# Mutating a helical minibinder against MinC

The target is the septum site-determining protein MinC from Bacillota, which helps control where a bacterium divides. The site is a largely hydrophobic surface of strands and loops, bordered by polar and charged side chains.

Target sequence: MLSANEGETSAGISQGAIPSGTRAQPGKDNHTFLVCRTVRSGQVIKYPGNVVVMGDVHPGGEVVATGHVIIMGTLKGVVHAGAEGNEKAVVLAFHLQPTQLRIAGYIGRAPDDGDNTGTGGPEMARVQDDTVVIEKYQPGNEKRWLTQS

Starting binder, 66 residues: SKEEEIEIIKSILKILIEVFPILKKKLEEAGGEEEEEIEEIKRFLKKVPKMIKYLSEMLKELMSNQ

The binder lays two helices across the site. Helix 1 covers target Leu34, Ile70 and Val90, while helix 2 covers target Met72, Phe94 and Tyr137. All structures and binding effects described here are computed predictions, and none is measured. Each mutant is compared with the current lead, initially the starting binder.

## E36K/M58V

What does E36K/M58V do in helix 2?

Result: The mutant ranks about the same, and the starting binder stays. Binder Val58 meets target Tyr137 and Trp145 as methionine does, suggesting that a shorter side chain suffices. Position 36 only gives up a marginal contact with target Arg40.

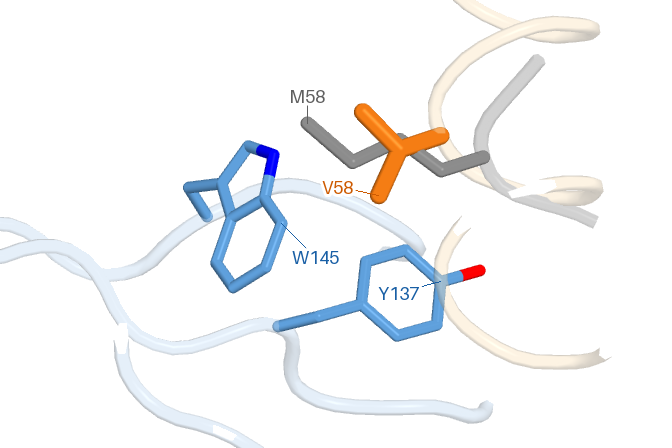
M58V beside target Tyr137 and Trp145, with the old side chain gray, the new one orange and target residues blue. Only one of the repeated predictions is pictured each time, with dashes for its possible hydrogen bonds; a bond that most other predictions lack is treated as absent in the text.

## F44E/S64A

How does F44E/S64A, also in helix 2, fare?

Result: It ranks higher and becomes the current lead. Binder Phe44 lies against target Met54 and Met72, whereas Glu44 meets Met54 and Gly55. Position 64 stays off the interface. Binder Glu37 gains a salt bridge to target Arg37, and binder Leu55 reaches target Leu92. These gains may explain the rise, though neither mutation is tested alone.

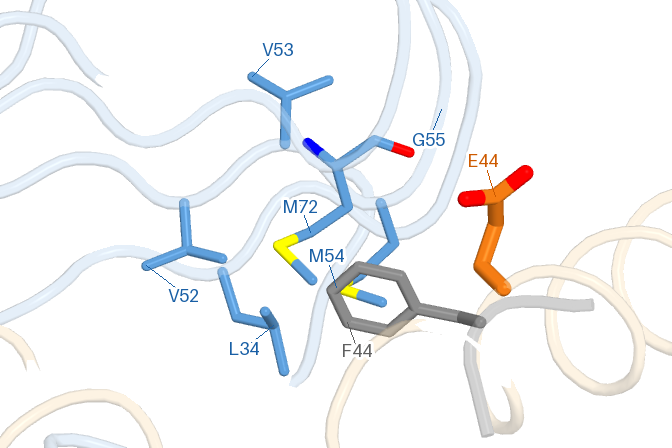
F44E near target Met54, Gly55 and Met72.

## S11M/I15T

What follows from S11M/I15T in helix 1?

Result: The pair ranks lower and is dropped. Binder Met11 rests on target His68 but loses serine's hydrogen bond to it. The smaller, polar Thr15 gives up isoleucine's packing against target Asn50 and Ile70. Either loss could be responsible.

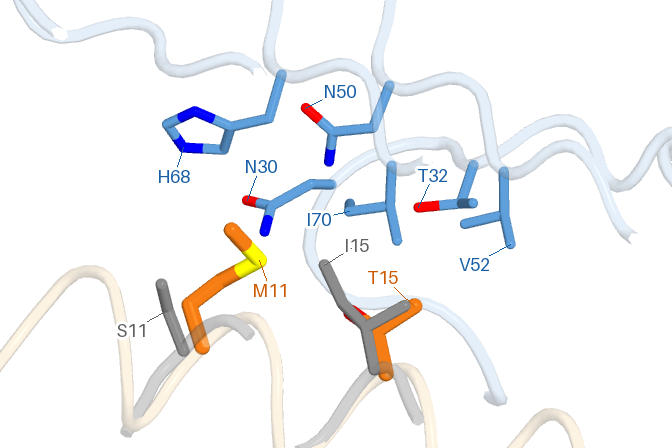
S11M/I15T with target Asn50, His68 and Ile70.

## E4V

Does E4V, early in helix 1, change the ranking?

Result: It ranks about level and is not kept. Neither side chain engages the target steadily. Binder Glu37 loses its salt bridge and binder Tyr54 its contact with target Phe94, at no evident cost.

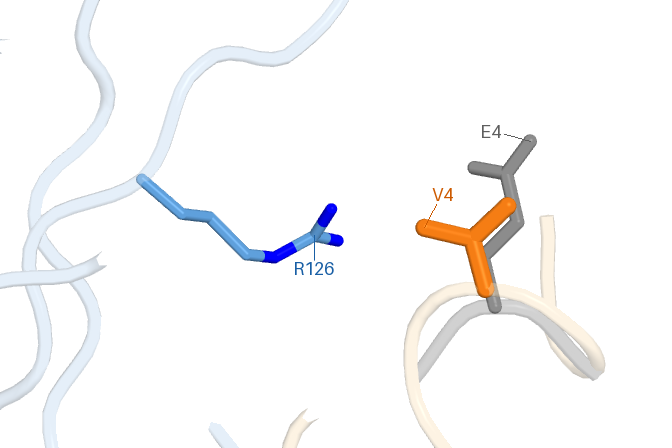
E4V with target Arg126.

## I15H/I41V/K50W/L55T

Where does I15H/I41V/K50W/L55T, spanning both helices, rank?

Result: Far lower, so the current lead stays. No reliable placement on the target is predicted. In the current lead, Ile15 contacts target Ile70, Lys50 target Phe94, and Leu55 target Leu92, while Ile41 is peripheral. Polar replacements at 15 and 55 plausibly disrupt hydrophobic packing, but the mutations cannot be separated.

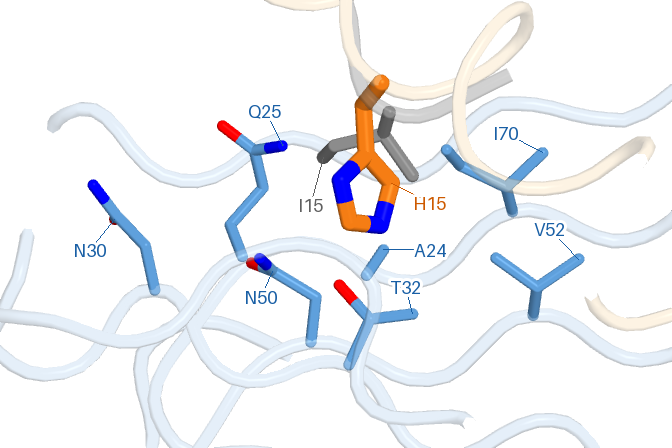
I15H laid onto the earlier design's pose, near target Asn50, Val52 and Ile70.

## E18Q/L45M

What happens with E18Q/L45M, one mutation in each helix?

Result: The ranking hardly moves, and neither is kept. Binder position 18 has no lasting contact before or after, and Met45 loses only leucine's glancing touch on target Met54.

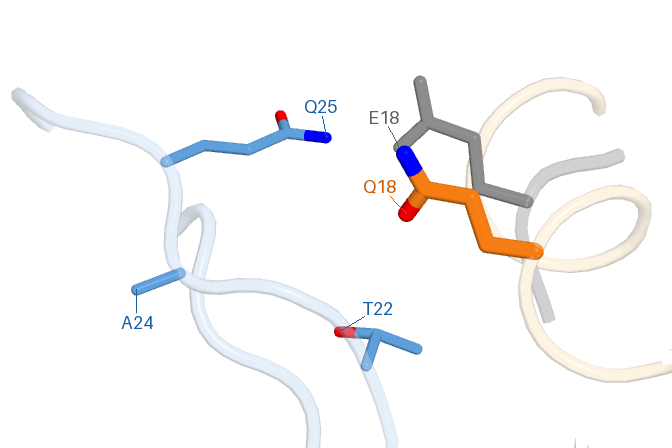
E18Q with target Thr22, Ala24 and Gln25.

## I8Q/K26Q/L55M/M58E

How does I8Q/K26Q/L55M/M58E compare?

Result: It is superior by the score, and all four mutations carry forward. In helix 1, Gln8 retains isoleucine's contact with target Val90 and adds hydrogen bonds to target Arg126 and the Lys88 backbone, so an amide seems suited to this polar rim. Binder Gln26 largely withdraws from target Cys36.

In helix 2, Met55 keeps target Leu92 and adds Tyr137, while Glu58 keeps target Tyr137 but leaves Trp145. Binder Glu5 gains a hydrogen bond to target Tyr137, and binder Ser11 loses its bond to target His68. No single mutation can take the credit.

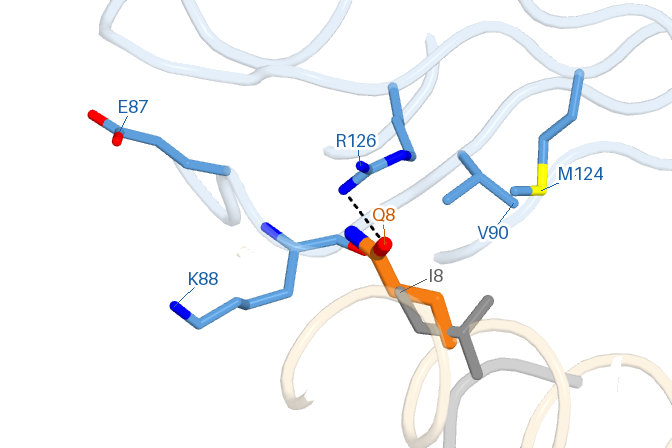
I8Q among target Lys88, Val90 and Arg126.

## I9V

What is the effect of I9V in helix 1?

Result: This mutant ranks alongside the current lead, which stays. Binder Ile9 only grazes target Met124 and Tyr137, so shortening it probably sacrifices little. Binder Glu5 loses its hydrogen bond, while binder Tyr54 gains one to the backbone of target Gly120.

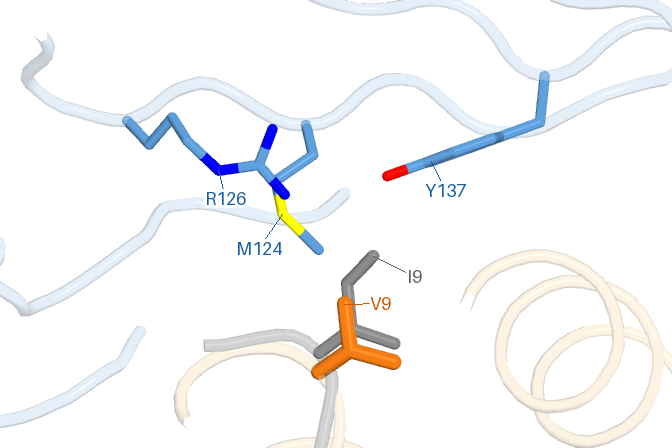
I9V near target Met124, Arg126 and Tyr137.

## L23R

And L23R, further along helix 1?

Result: It ranks better and takes over as the current lead. Binder Leu23 contacts target Leu34 and Met54; Arg23 keeps only Met54, presumably through its hydrocarbon stem. Binder Ser11 regains its hydrogen bond to target His68, while binder Lys47 loosens from target Met72 and Phe94. These mixed changes do not clearly explain the gain.

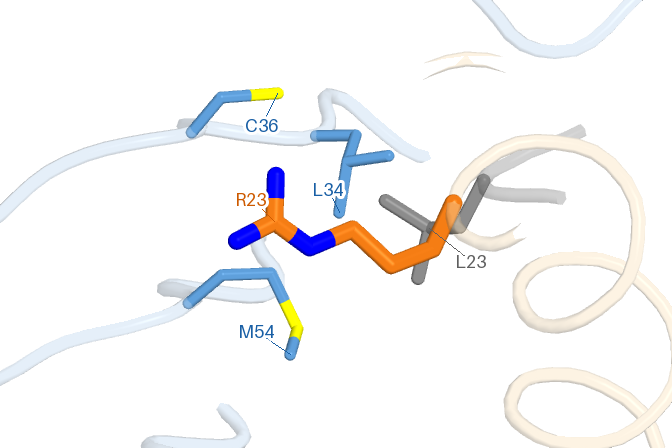
L23R beside target Leu34, Cys36 and Met54.

## I22T

How does the neighbouring mutation I22T fare?

Result: It ranks far worse and is discarded. Binder Ile22 rests against Gln15 in a target loop, a contact the smaller threonine fails to hold. Binder Ser11 also loses its hydrogen bond, and binder Arg23 moves from target Met54 to Cys36. Hydrophobic bulk here may help seat the helix.

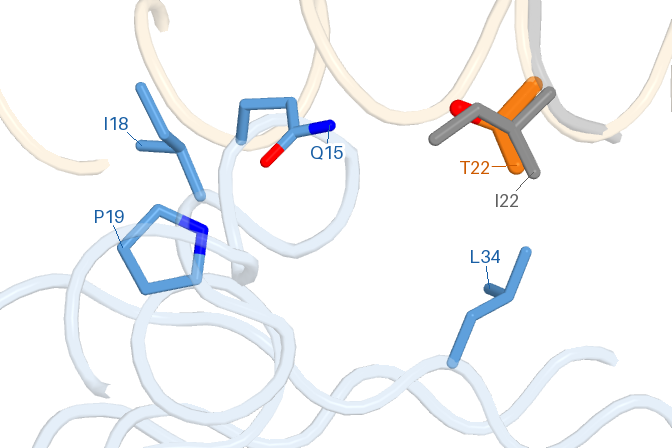
I22T with target Gln15, Ile18, Pro19 and Leu34.

## E5S/L16I/E18L/Y54I

What comes of E5S/L16I/E18L/Y54I?

Result: The mutant is far inferior by the score and is dropped. Binder Ser5 loses glutamate's contacts with target Arg126 and Tyr137, position 16 switches from target Ile70 to Leu92, and position 18 remains uninvolved. In helix 2, Ile54 meets target Tyr137 instead of the Gly121, Pro122 and Pro139 that tyrosine covers. The whole binder shifts. Aromatic rings sit well against prolines, so losing this one may contribute.

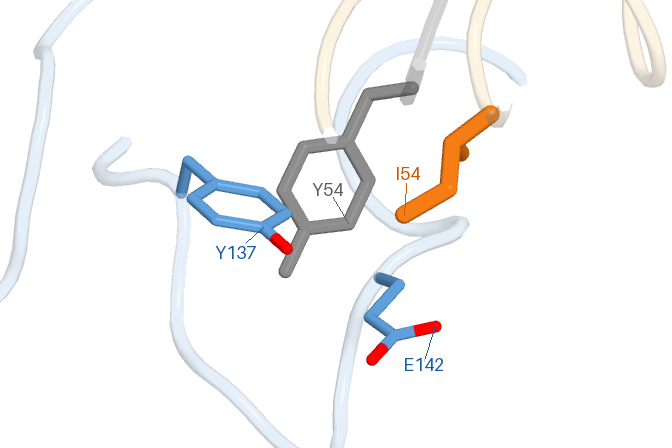
Y54I near target Tyr137 and Glu142, with the old binder laid onto the new pose.

## E5R

What does reversing a helix 1 charge with E5R do?

Result: It ranks lower, so glutamate stays. Binder Arg5 turns an unfavorable approach to target Glu135 into a salt bridge and still bonds to target Tyr137. However, it lies near the positive target residues Arg126 and Lys143. Binder Gln8 loses its hydrogen bond to target Arg126, and binder Ile12 leaves target Ile70. These costs seem to outweigh the bridge.

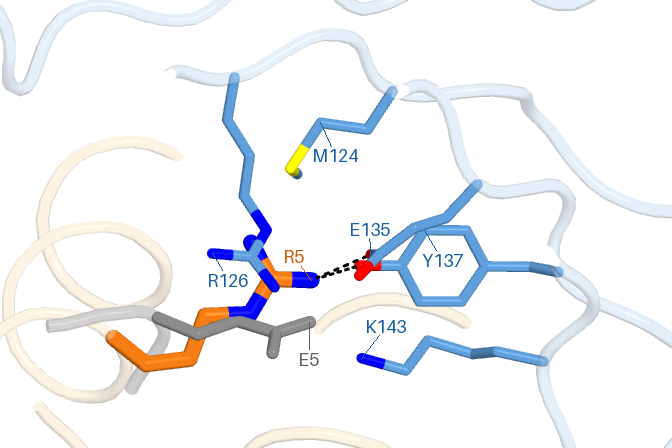
E5R among target Arg126, Glu135, Tyr137 and Lys143.

## E61K

What about E61K, late in helix 2?

Result: The rank is essentially unchanged, and the mutation is not adopted. Binder Glu61 skims target Arg144, whereas Lys61 touches target Asn141 and bonds to its backbone. Such a peripheral bond may add little in competition with water.

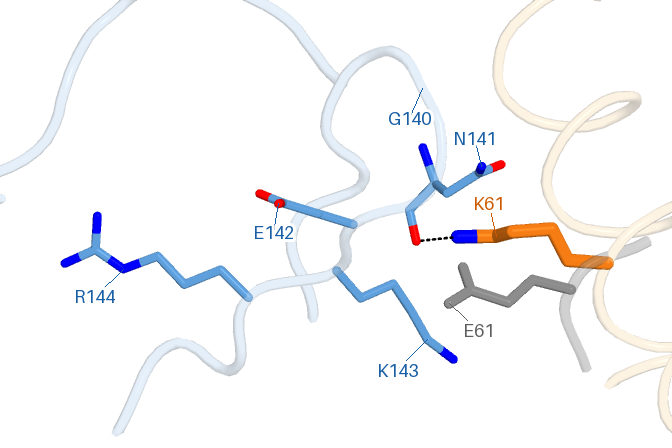
E61K near target Asn141 and Arg144.

## I17D/K47A

Where does I17D/K47A place?

Result: It ranks worse than the current lead, which remains. Position 17 in helix 1 makes no steady contact either way. In helix 2, Lys47 brushes target Met54, Met72 and Phe94, while Ala47 settles against Met72. Binder Ser11 loses its hydrogen bond, but binder Arg23 and Met51 gain packing, leaving the cause unclear.

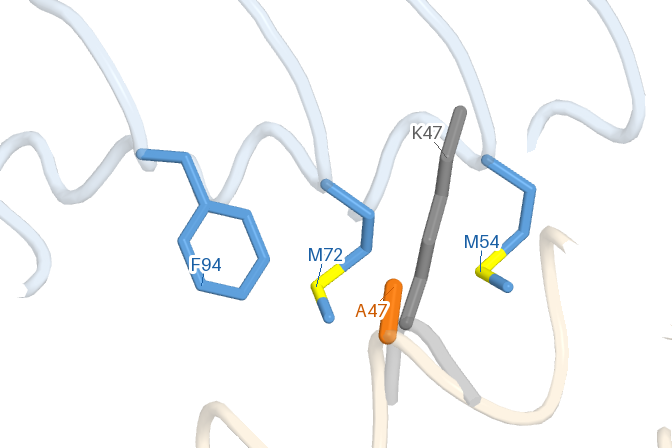
K47A with target Met54, Met72 and Phe94.

## K47A

How does K47A do alone?

Result: It ranks far lower, and lysine is retained. Binder Ala47 now contacts target Phe94, and the contacts do not explain so large a fall. Lysine's length or charge may matter despite its light touch, which would make K47A a plausible cause of the preceding drop too.

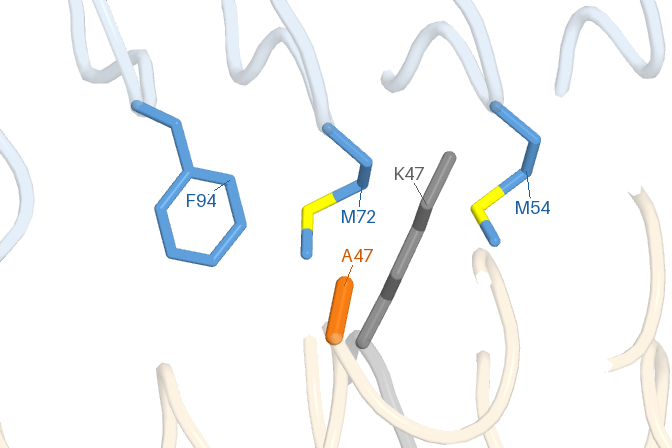
K47A beside target Met54, Met72 and Phe94.

## E5R/K10R

What happens when helix 1 carries E5R/K10R?

Result: The pair is inferior by the score and is set aside. Binder Arg10, like lysine, stays clear of the target. Binder Arg5 again bridges to target Glu135 amid positive charges, and binder Gln8 and Ile12 lose the same contacts as with E5R alone, supporting the earlier interpretation.

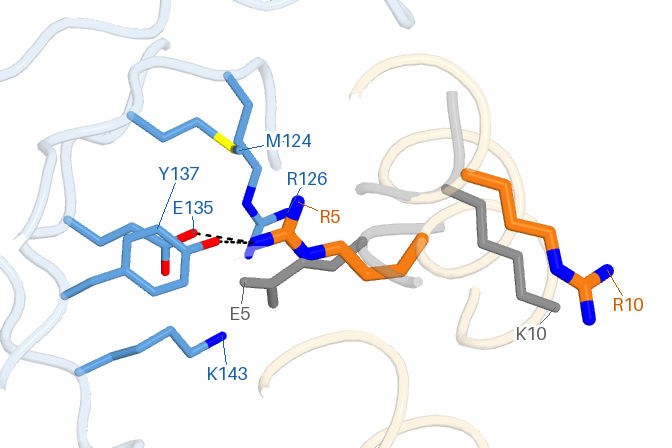
E5R/K10R with target Arg126, Glu135 and Lys143.

## V19A/K24E/Q26R/K47A

How does V19A/K24E/Q26R/K47A rank?

Result: Lower, and it is not carried forward. In helix 1, Ala19 loses valine's packing against target Leu34, while Glu24 and Arg26 hold no steady contacts. Binder Ala47 only grazes target Met72 and Phe94. The lost packing may matter, but K47A could account for the drop by itself.

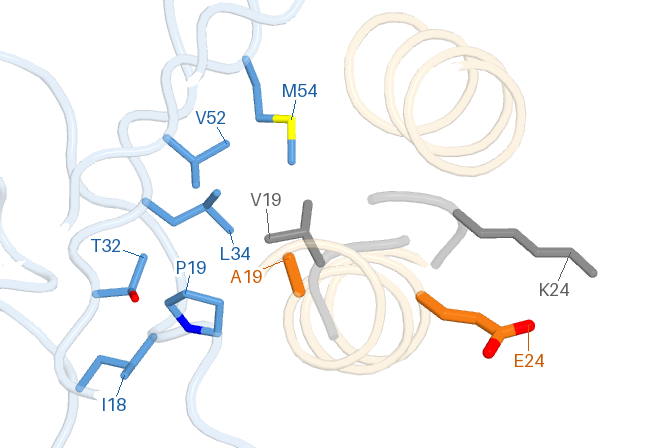
V19A/K24E with target Leu34, Val52 and Met54.

## The resulting design

The best design is F44E/S64A/I8Q/K26Q/L55M/M58E/L23R. It ranks far higher than the starting binder, and its interface is predicted with confidence.

Final sequence: SKEEEIEQIKSILKILIEVFPIRKKQLEEAGGEEEEEIEEIKRELKKVPKMIKYMSEELKELMANQ

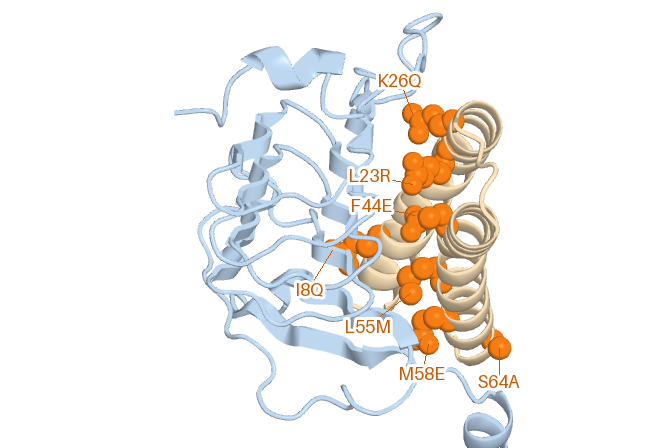
The final complex, with the target pale blue, the binder pale orange and side chains that differ from the start as orange spheres.

## What does this target want from a binder?

The predictions favor a hydrophobic centre. Binder Ile12, Ile15 and Leu16 gather around target Ile70, with binder Val19 on target Leu34 and binder Ile22 on target Gln15. Binder Val48, Met51 and Met55 cover the target's Met72 and Leu92 patch, and the aromatic binder Tyr54 meets target Pro122 and Pro139.

At the rim, they favor hydrogen-bonding side chains: binder Glu5, Gln8 and Ser11 pair with target Tyr137, Arg126 and His68, respectively. Long, positive side chains are preferred at binder positions 23 and 47, for reasons the contacts leave open.

The predictions argue against arginine at binder position 5, threonine at 22 and alanine at 47. Polar residues at 15 and loss of the ring at 54 also look unfavorable, although that evidence comes only from combined mutations.